The target is UPF0235 protein C0V76_06390, from bacteria.

Target sequence: MADLPVAVRRQPDGAFTLSLHVQPGAKRTAFAGLHGEALKVRLAAPPVEGKANACLQTFFAEALGLPKRAVTLLSGETSRQKVLRIEGADESALLRLLSEN

Starting minibinder: MDYERVGRVLEENLEWFLKNFPKYFKDFLEDMERKGIKDPREFRRHLESFLEDMFQGFLDDLIEDIEQ

This is the structural model for those sequences.
């Protein structure tokens, strides 16, 4: 079993949480290394609260083959520092997504 | 650094930014209206934050393109 990055935490119910630093206003949505202990994500979305959060949700749901409701924002509605909860993801698939970008 | 190449990369990134900025700004204004922002000084604070994010995104894209 591969070690989880510090930004990723396994939850008791089998879900994962991801600590993210989000930078909207980008041309493409992509991972951009670390920002502190958080995973930096550039978003192809305007820096407008609802638009950025929706883009983030869609990106992870599509990349992991999950329904949008399986990806929820736990904190950071109005902050660049966000925590996502992801239900139903395969751990290996999640780790591959994070390492391939 | 090869500054002729940097100049071309900058032009491409600026072209994208100028093409897309009006769309993003429209979304920002609609958000301000939804939130009921009426005070110009409060609007200014939101605008500063919006512009900072747009410029930081532009810079991140530019630097990544230069590094490639």
């Amino acid at each position: 079993m591969a070690d989880l990055p510090v930004a990723v935490r396994r939850q008791p119910d089998g879900a994962f949480t991801l600590s993210l630093h989000v930078q909207p206003g980008a041309k493409r949505t992509a991972f951009a290394g670390l920002h502190g202990e958080a995973l930096k994500v550039r978003l192809a979305a305007p820096p407008v609260e609802g638009k950025a959060n929706a883009c983030l949700q869609t990106f992870f749901a599509e990349a992991l083959g999950l329904p949008k409701r399986a990806v929820t924002l736990l904190s950071g509605e109005t902050s660049r520092q966000k925590v996502l909860r992801i239900e139903g993801a395969d751990e290996s698939a999640l780790l591959r997504l994070l390492s391939e970008n | 650094m090869d500054y002729e190449r940097v100049g071309r990369v900058l032009e491409e990134n600026l072209e994208w930014f100028l093409k897309n900025f009006p769309k993003y700004f429209k979304d920002f204004l609609e958000d301000m209206e939804r939130k009921g922002i009426k005070d110009p000084r409060e609007f200014r604070r939101h605008l500063e934050s919006f512009l900072e994010d747009m410029f930081q995104g532009f810079l991140d894209d530019l630097i990544e393109d230069i590094e490639q």

All structures and binding outcomes here are computed predictions, and none has been measured.

The first candidate makes the swap D31→I in the binder's first helix, where the aspartate rests against the target's V48. The result is a predicted loss. I31 still packs there, and the binder's F28 now joins it. A hydrophobic side chain beside a valine looks reasonable, and the contacts don't explain why it fares worse. The starting design remains the parent sequence, the best so far and the basis for further swaps.

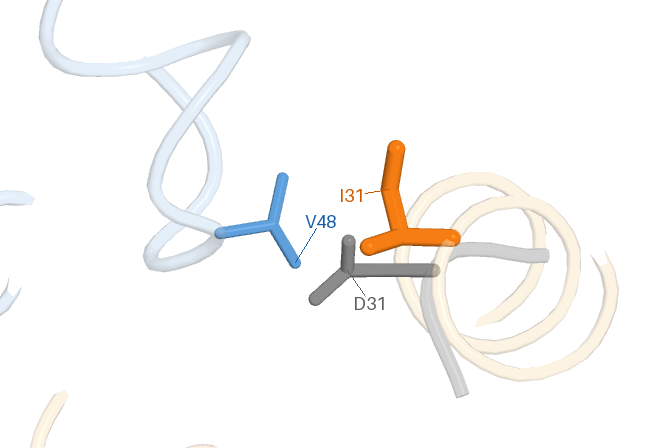
D31→I beside the target's V48, with the old side chain in gray, the new one in orange and target residues in blue. Only one of the repeated predictions is pictured each time, with dashes for its possible hydrogen bonds; the text follows the consensus of the predictions, so the two can differ.

Next comes D61→R in the second helix. This aspartate packs against the target's A26 and K27, hydrogen-bonds to the K27 backbone and forms a salt bridge with R42. The swap brings a large predicted loss, and the binder can no longer be placed on the target with confidence. Arginine probably fails because it puts a bulky positive group between two positive target residues and cannot accept the backbone hydrogen bond.

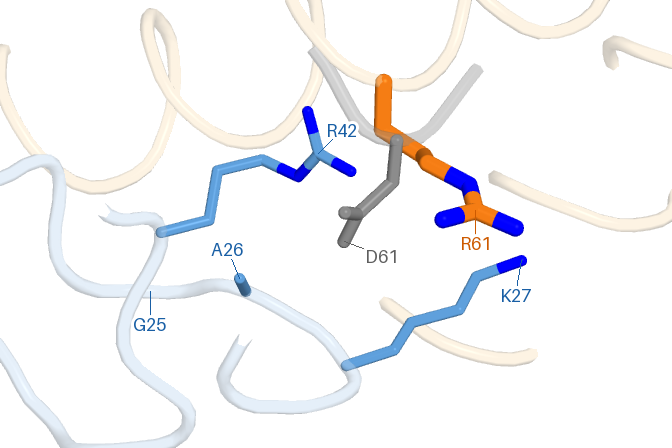
D61→R with the target's G25, A26, K27 and R42.

K35→V replaces a first-helix lysine that pairs with the target's E49. This is a predicted loss. Valine makes no lasting contact, and the salt bridge from the binder's D27 to the target's K51 disappears too. The long, charged lysine likely helps hold this stretch of the binder against the target's helix.

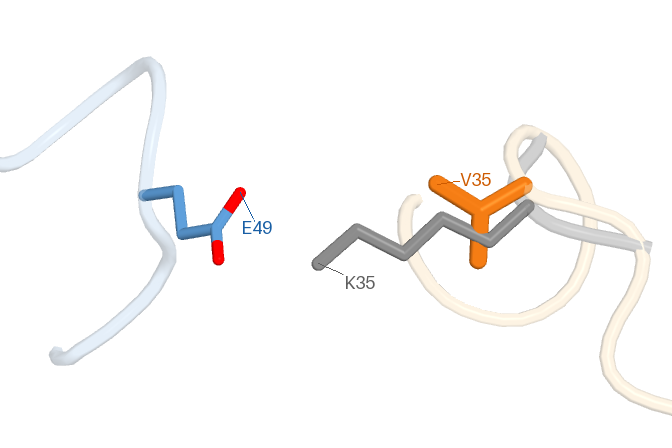
K35→V and the target's E49.

D60→E lengthens a second-helix acid that forms a salt bridge with the target's K40. It gives a predicted gain and becomes the parent sequence. E60 keeps that bridge and adds a hydrogen bond from its backbone to the target's R42. Elsewhere, the binder's Q56 settles against the target's Q23, while its D27 stops packing on P46. The extra methylene may let the acid reach K40 while the helix sits more comfortably along the target's strands.

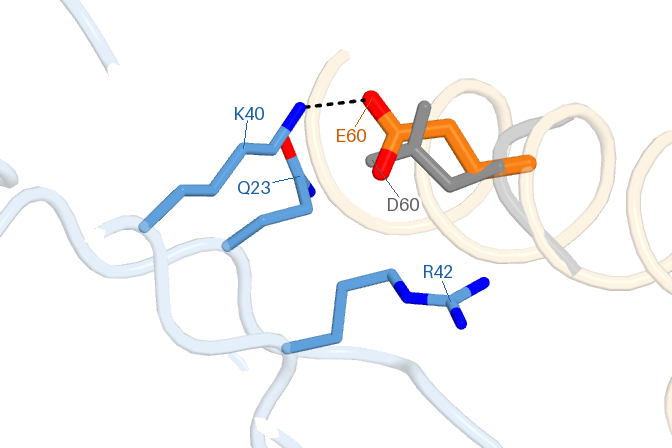
D60→E near the target's Q23, K40 and R42.

The next candidate combines E15→R and D53→S. E15, in the first helix, has no regular partner on the target. D53, in the second, packs against the target's P24 and P47, forms a salt bridge with R80 and hydrogen-bonds to Q23 through its backbone. The prediction is essentially unchanged, so neither swap is kept. R15 also finds no partner. S53 retains the Q23 and P47 contacts but gives up P24 and R80, and the binder's D27 returns to P46. Unless the swaps offset each other, the bridge to R80 seems dispensable.

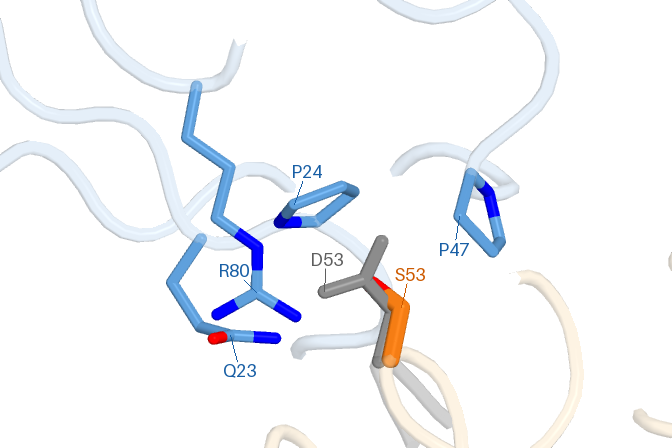
D53→S with the target's Q23, P24, P47 and R80.

D53→A takes away the same aspartate, this time alongside E64→I, which replaces a second-helix glutamate paired with the target's R42. Together they yield a predicted gain, and both enter the parent sequence. A53 keeps the backbone bond to Q23 and the packing on P47, and I64 lies against R42, whose side chain has a nonpolar stretch. The binder's Q56 now hydrogen-bonds to the target's Q23 and R80, and its D27 packs on P46. A smaller residue at 53 may free R80 for Q56, but the credit cannot be divided between the swaps.

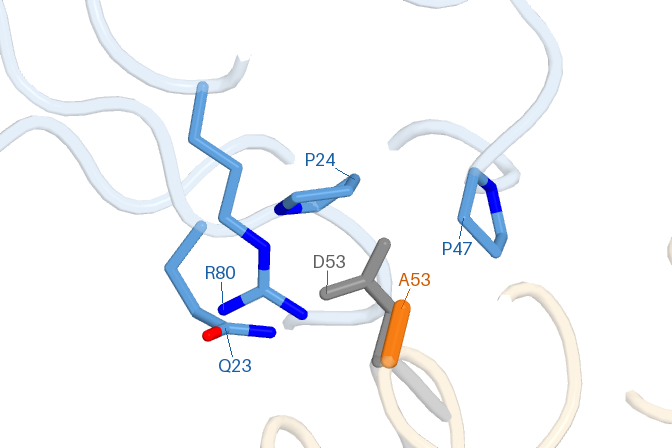
D53→A with the target's Q23, P24, P47 and R80.

K35→I and Q56→A come as a pair, replacing the lysine that reaches the target's E49 and the glutamine that bonds to Q23 and R80. A large predicted loss follows. I35 has no stable contact, A56 only grazes Q23, and the binder's A53 loses its backbone bond to Q23, although E60 picks up packing on R42. Removing K35 was already costly with valine, and stripping the polar contacts around Q23 probably adds to the damage.

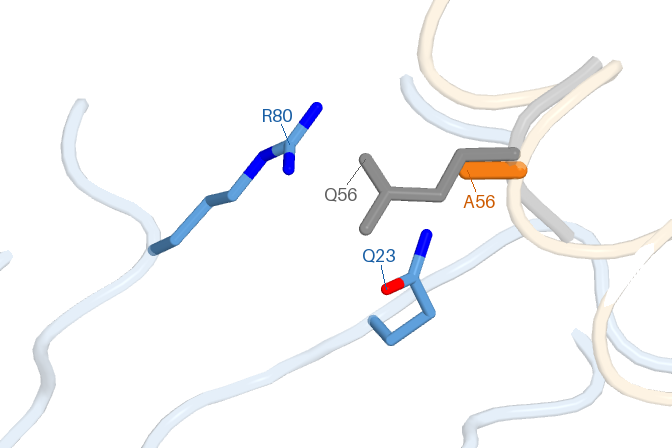
Q56→A beside the target's Q23 and R80.

A53→S is tried alone, on an alanine that touches the target's P47 and bonds to Q23 through its backbone. There is no appreciable predicted change, and the parent sequence keeps alanine. Serine makes the same contacts, suggesting that either small side chain fits.

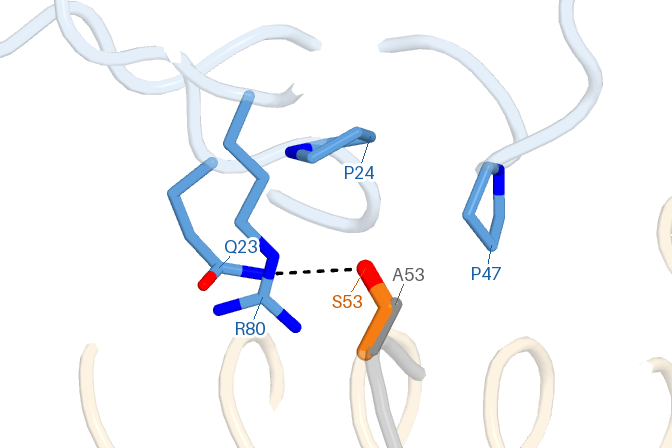
A53→S with the target's Q23, P24, P47 and R80.

A53→S is then paired with G57→A, one helical turn along, where the glycine only brushes the target's Q23, P24 and G25. This candidate shows a predicted gain, and both swaps are carried forward. A57 packs against Q23 and G25, with a hydrogen bond from its backbone to R42, and S53 adds a side-chain hydrogen bond to Q23. Since serine alone made no difference, the gain probably comes from A57, perhaps in cooperation with S53. A methyl group can fill a small gap, and alanine also favors a helix more than glycine does.

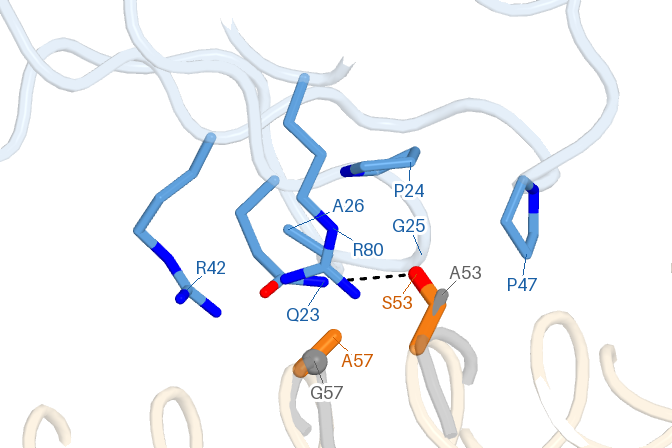
A53→S and G57→A near the target's Q23, P24, G25, A26, R42, P47 and R80.

K38→T changes a lysine in the binder's loop that has no consistent target contact. The predicted outcome is about level, and the swap is not kept. Threonine also stays clear of the target, which likely explains the indifference.

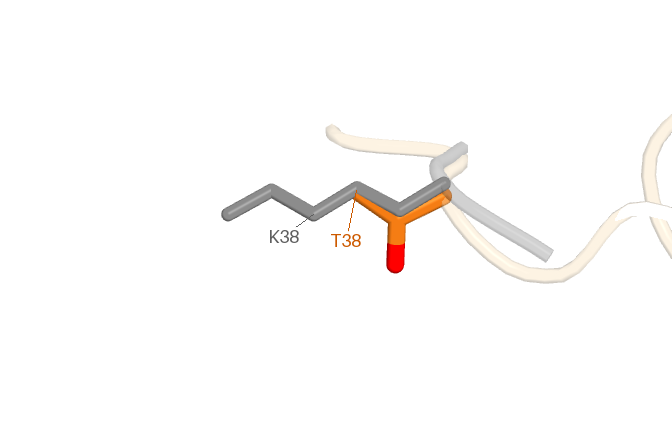
K38→T, with no target residue near enough to be drawn.

D61→S shortens the aspartate that packs on the target's K27, bonds to its backbone and pairs with R42. The predicted loss is large. Serine hardly reaches either residue, and the binder's A57 stops packing on Q23. A small neutral residue fails here as the large positive one did, which points to a need for the carboxylate itself.

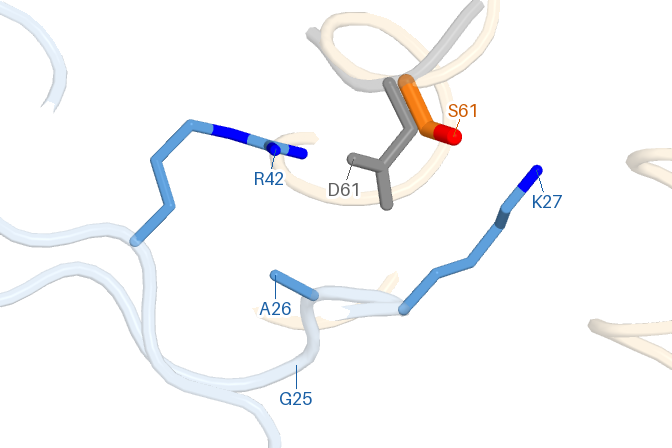
D61→S with the target's G25, A26, K27 and R42.

Y24→M and D61→M replace that aspartate along with a first-helix tyrosine lying on the target's A45 and P46. The pair produces a large predicted loss, with no reliable placement of the binder. Methionine cannot supply the charged contacts of D61, which could be enough to explain the result, so the effect of M24 remains unknown.

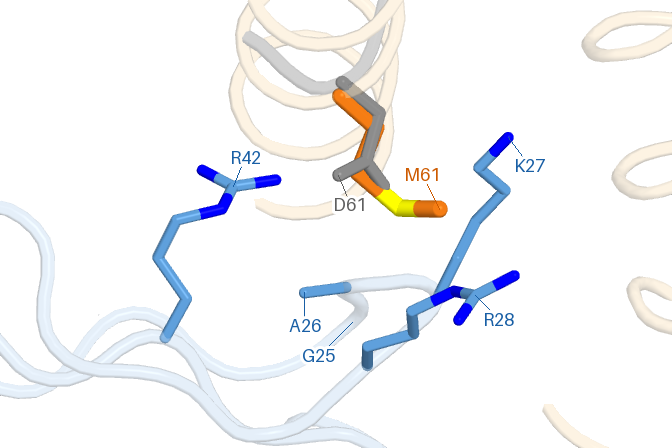
D61→M, with the variant laid onto the parent's pose, near the target's G25, A26, K27, R28 and R42.

Y24→L comes with M54→I, which changes a second-helix methionine packed against the target's P47. Here too the model gives a large predicted loss. L24 touches P46 but not A45, I54 still meets P47, and the binder's W16 loses contact with the target's A26. Leucine probably covers this loop less well than a flat aromatic ring, though the branched isoleucine could also be responsible.

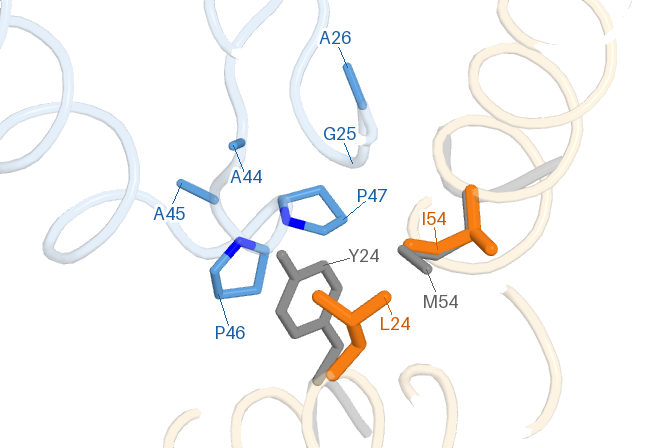
Y24→L and M54→I with the target's G25, A26, A44, A45, P46 and P47.

Another candidate joins F28→V to E60→Q. F28, in the first helix, just skims the target's V48, while E60 by now forms salt bridges with both K40 and R42. The outcome is a large predicted loss. V28 packs on P47 and V48, and the binder's Y24 reaches G25, but Q60 manages only a hydrogen bond to K40. The binder's S53 and Q56 also lose contacts with the target's Q23. Neutralizing the acid is a plausible cause, although shrinking F28 may disturb the packing between the binder's helices.

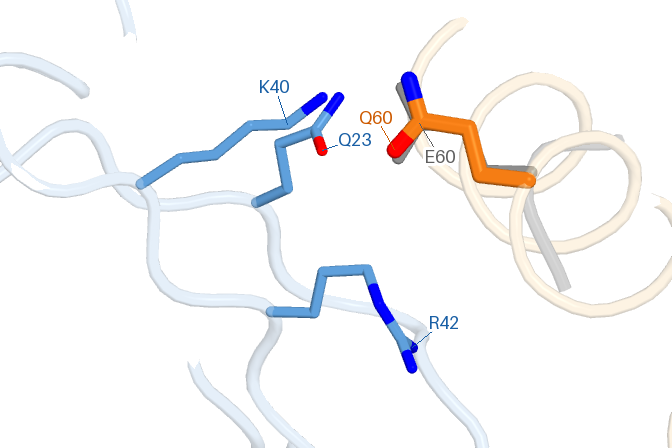
E60→Q near the target's Q23, K40 and R42.

Y24→D and F50→Y alter the tyrosine on the target's A45 and P46 and a second-helix phenylalanine on P47. They amount to a large predicted loss. D24 retains only P46, and Y50 stays on P47. The binder's W16 comes away from A26, and its D27 from P46. The lost A45 and A26 contacts echo the leucine candidate, suggesting that the ring at 24 helps seat the first helix, though it is never swapped alone.

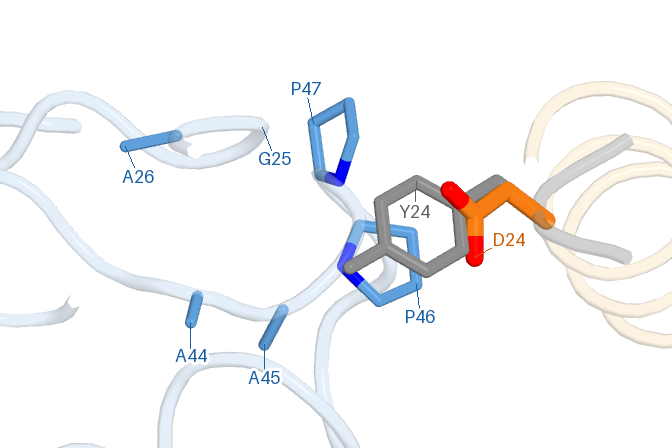
Y24→D with the target's G25, A26, A44, A45, P46 and P47.

D31→H and A57→K replace the aspartate against the target's V48 and the alanine that packs on Q23 and G25 and bonds to R42. This is a large predicted loss, and no trustworthy bound arrangement emerges. Lysine is probably too long for the alanine's niche and brings positive charge close to R42. Histidine may contribute as well, since the other swap at 31 was also unfavorable.

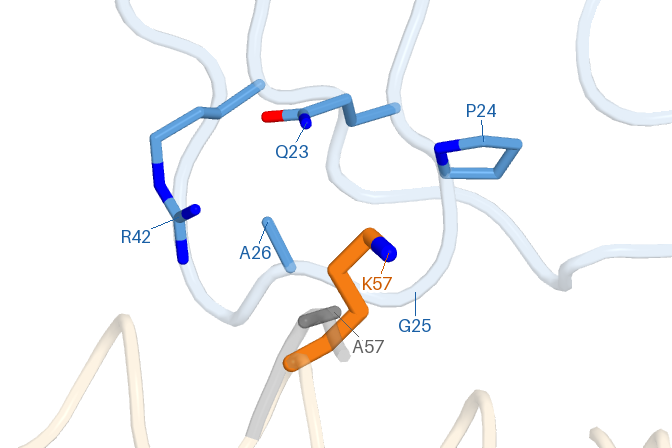
A57→K with the target's Q23, P24, G25, A26 and R42.

The best design overall carries D53→S, G57→A, D60→E and E64→I. It shows a large predicted gain over the start, and its interface is modelled with confidence.

Final sequence: MDYERVGRVLEENLEWFLKNFPKYFKDFLEDMERKGIKDPREFRRHLESFLESMFQAFLEDLIIDIEQ

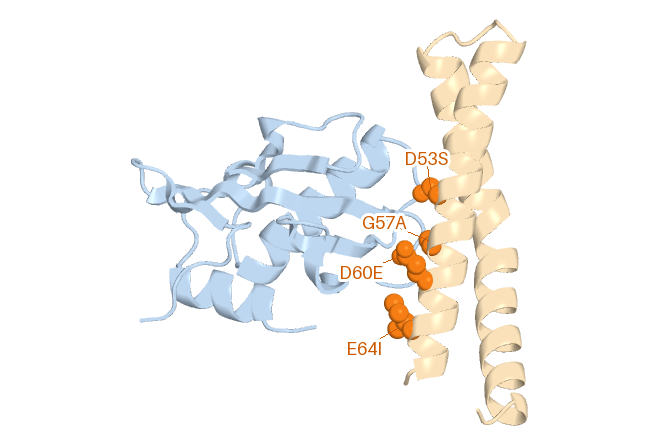
The final complex, with the target in pale blue, the binder in pale orange and the side chains changed from the start as orange spheres.

For this target, the predictions favor acids on the binder's second helix facing the positive K27, K40 and R42. Aspartate at 61 has the clearest support, and glutamate does better than aspartate at 60. Not every salt bridge is needed, since the best design has isoleucine at 64 and no acid at 53. Around the target's Q23 and G25, they favor alanine or serine at 53, alanine at 57 and a hydrogen-bonding glutamine at 56.

Along the target's A45 to P47 loop, the favored designs keep the binder's Y24, F50 and M54, though these were only changed in paired swaps. Further along, they keep aspartate at 31 against V48 and lysine at 35 for E49. The binder's N13, W16 and D65 contact the target's K27, and its D27 pairs with K51, but none of these was varied. The predictions argue against losing the negative charge at 61 and probably at 60, putting a long basic residue at 57, shrinking the ring at 24, or trading the polar residues at 31 and 35 for branched hydrophobic ones.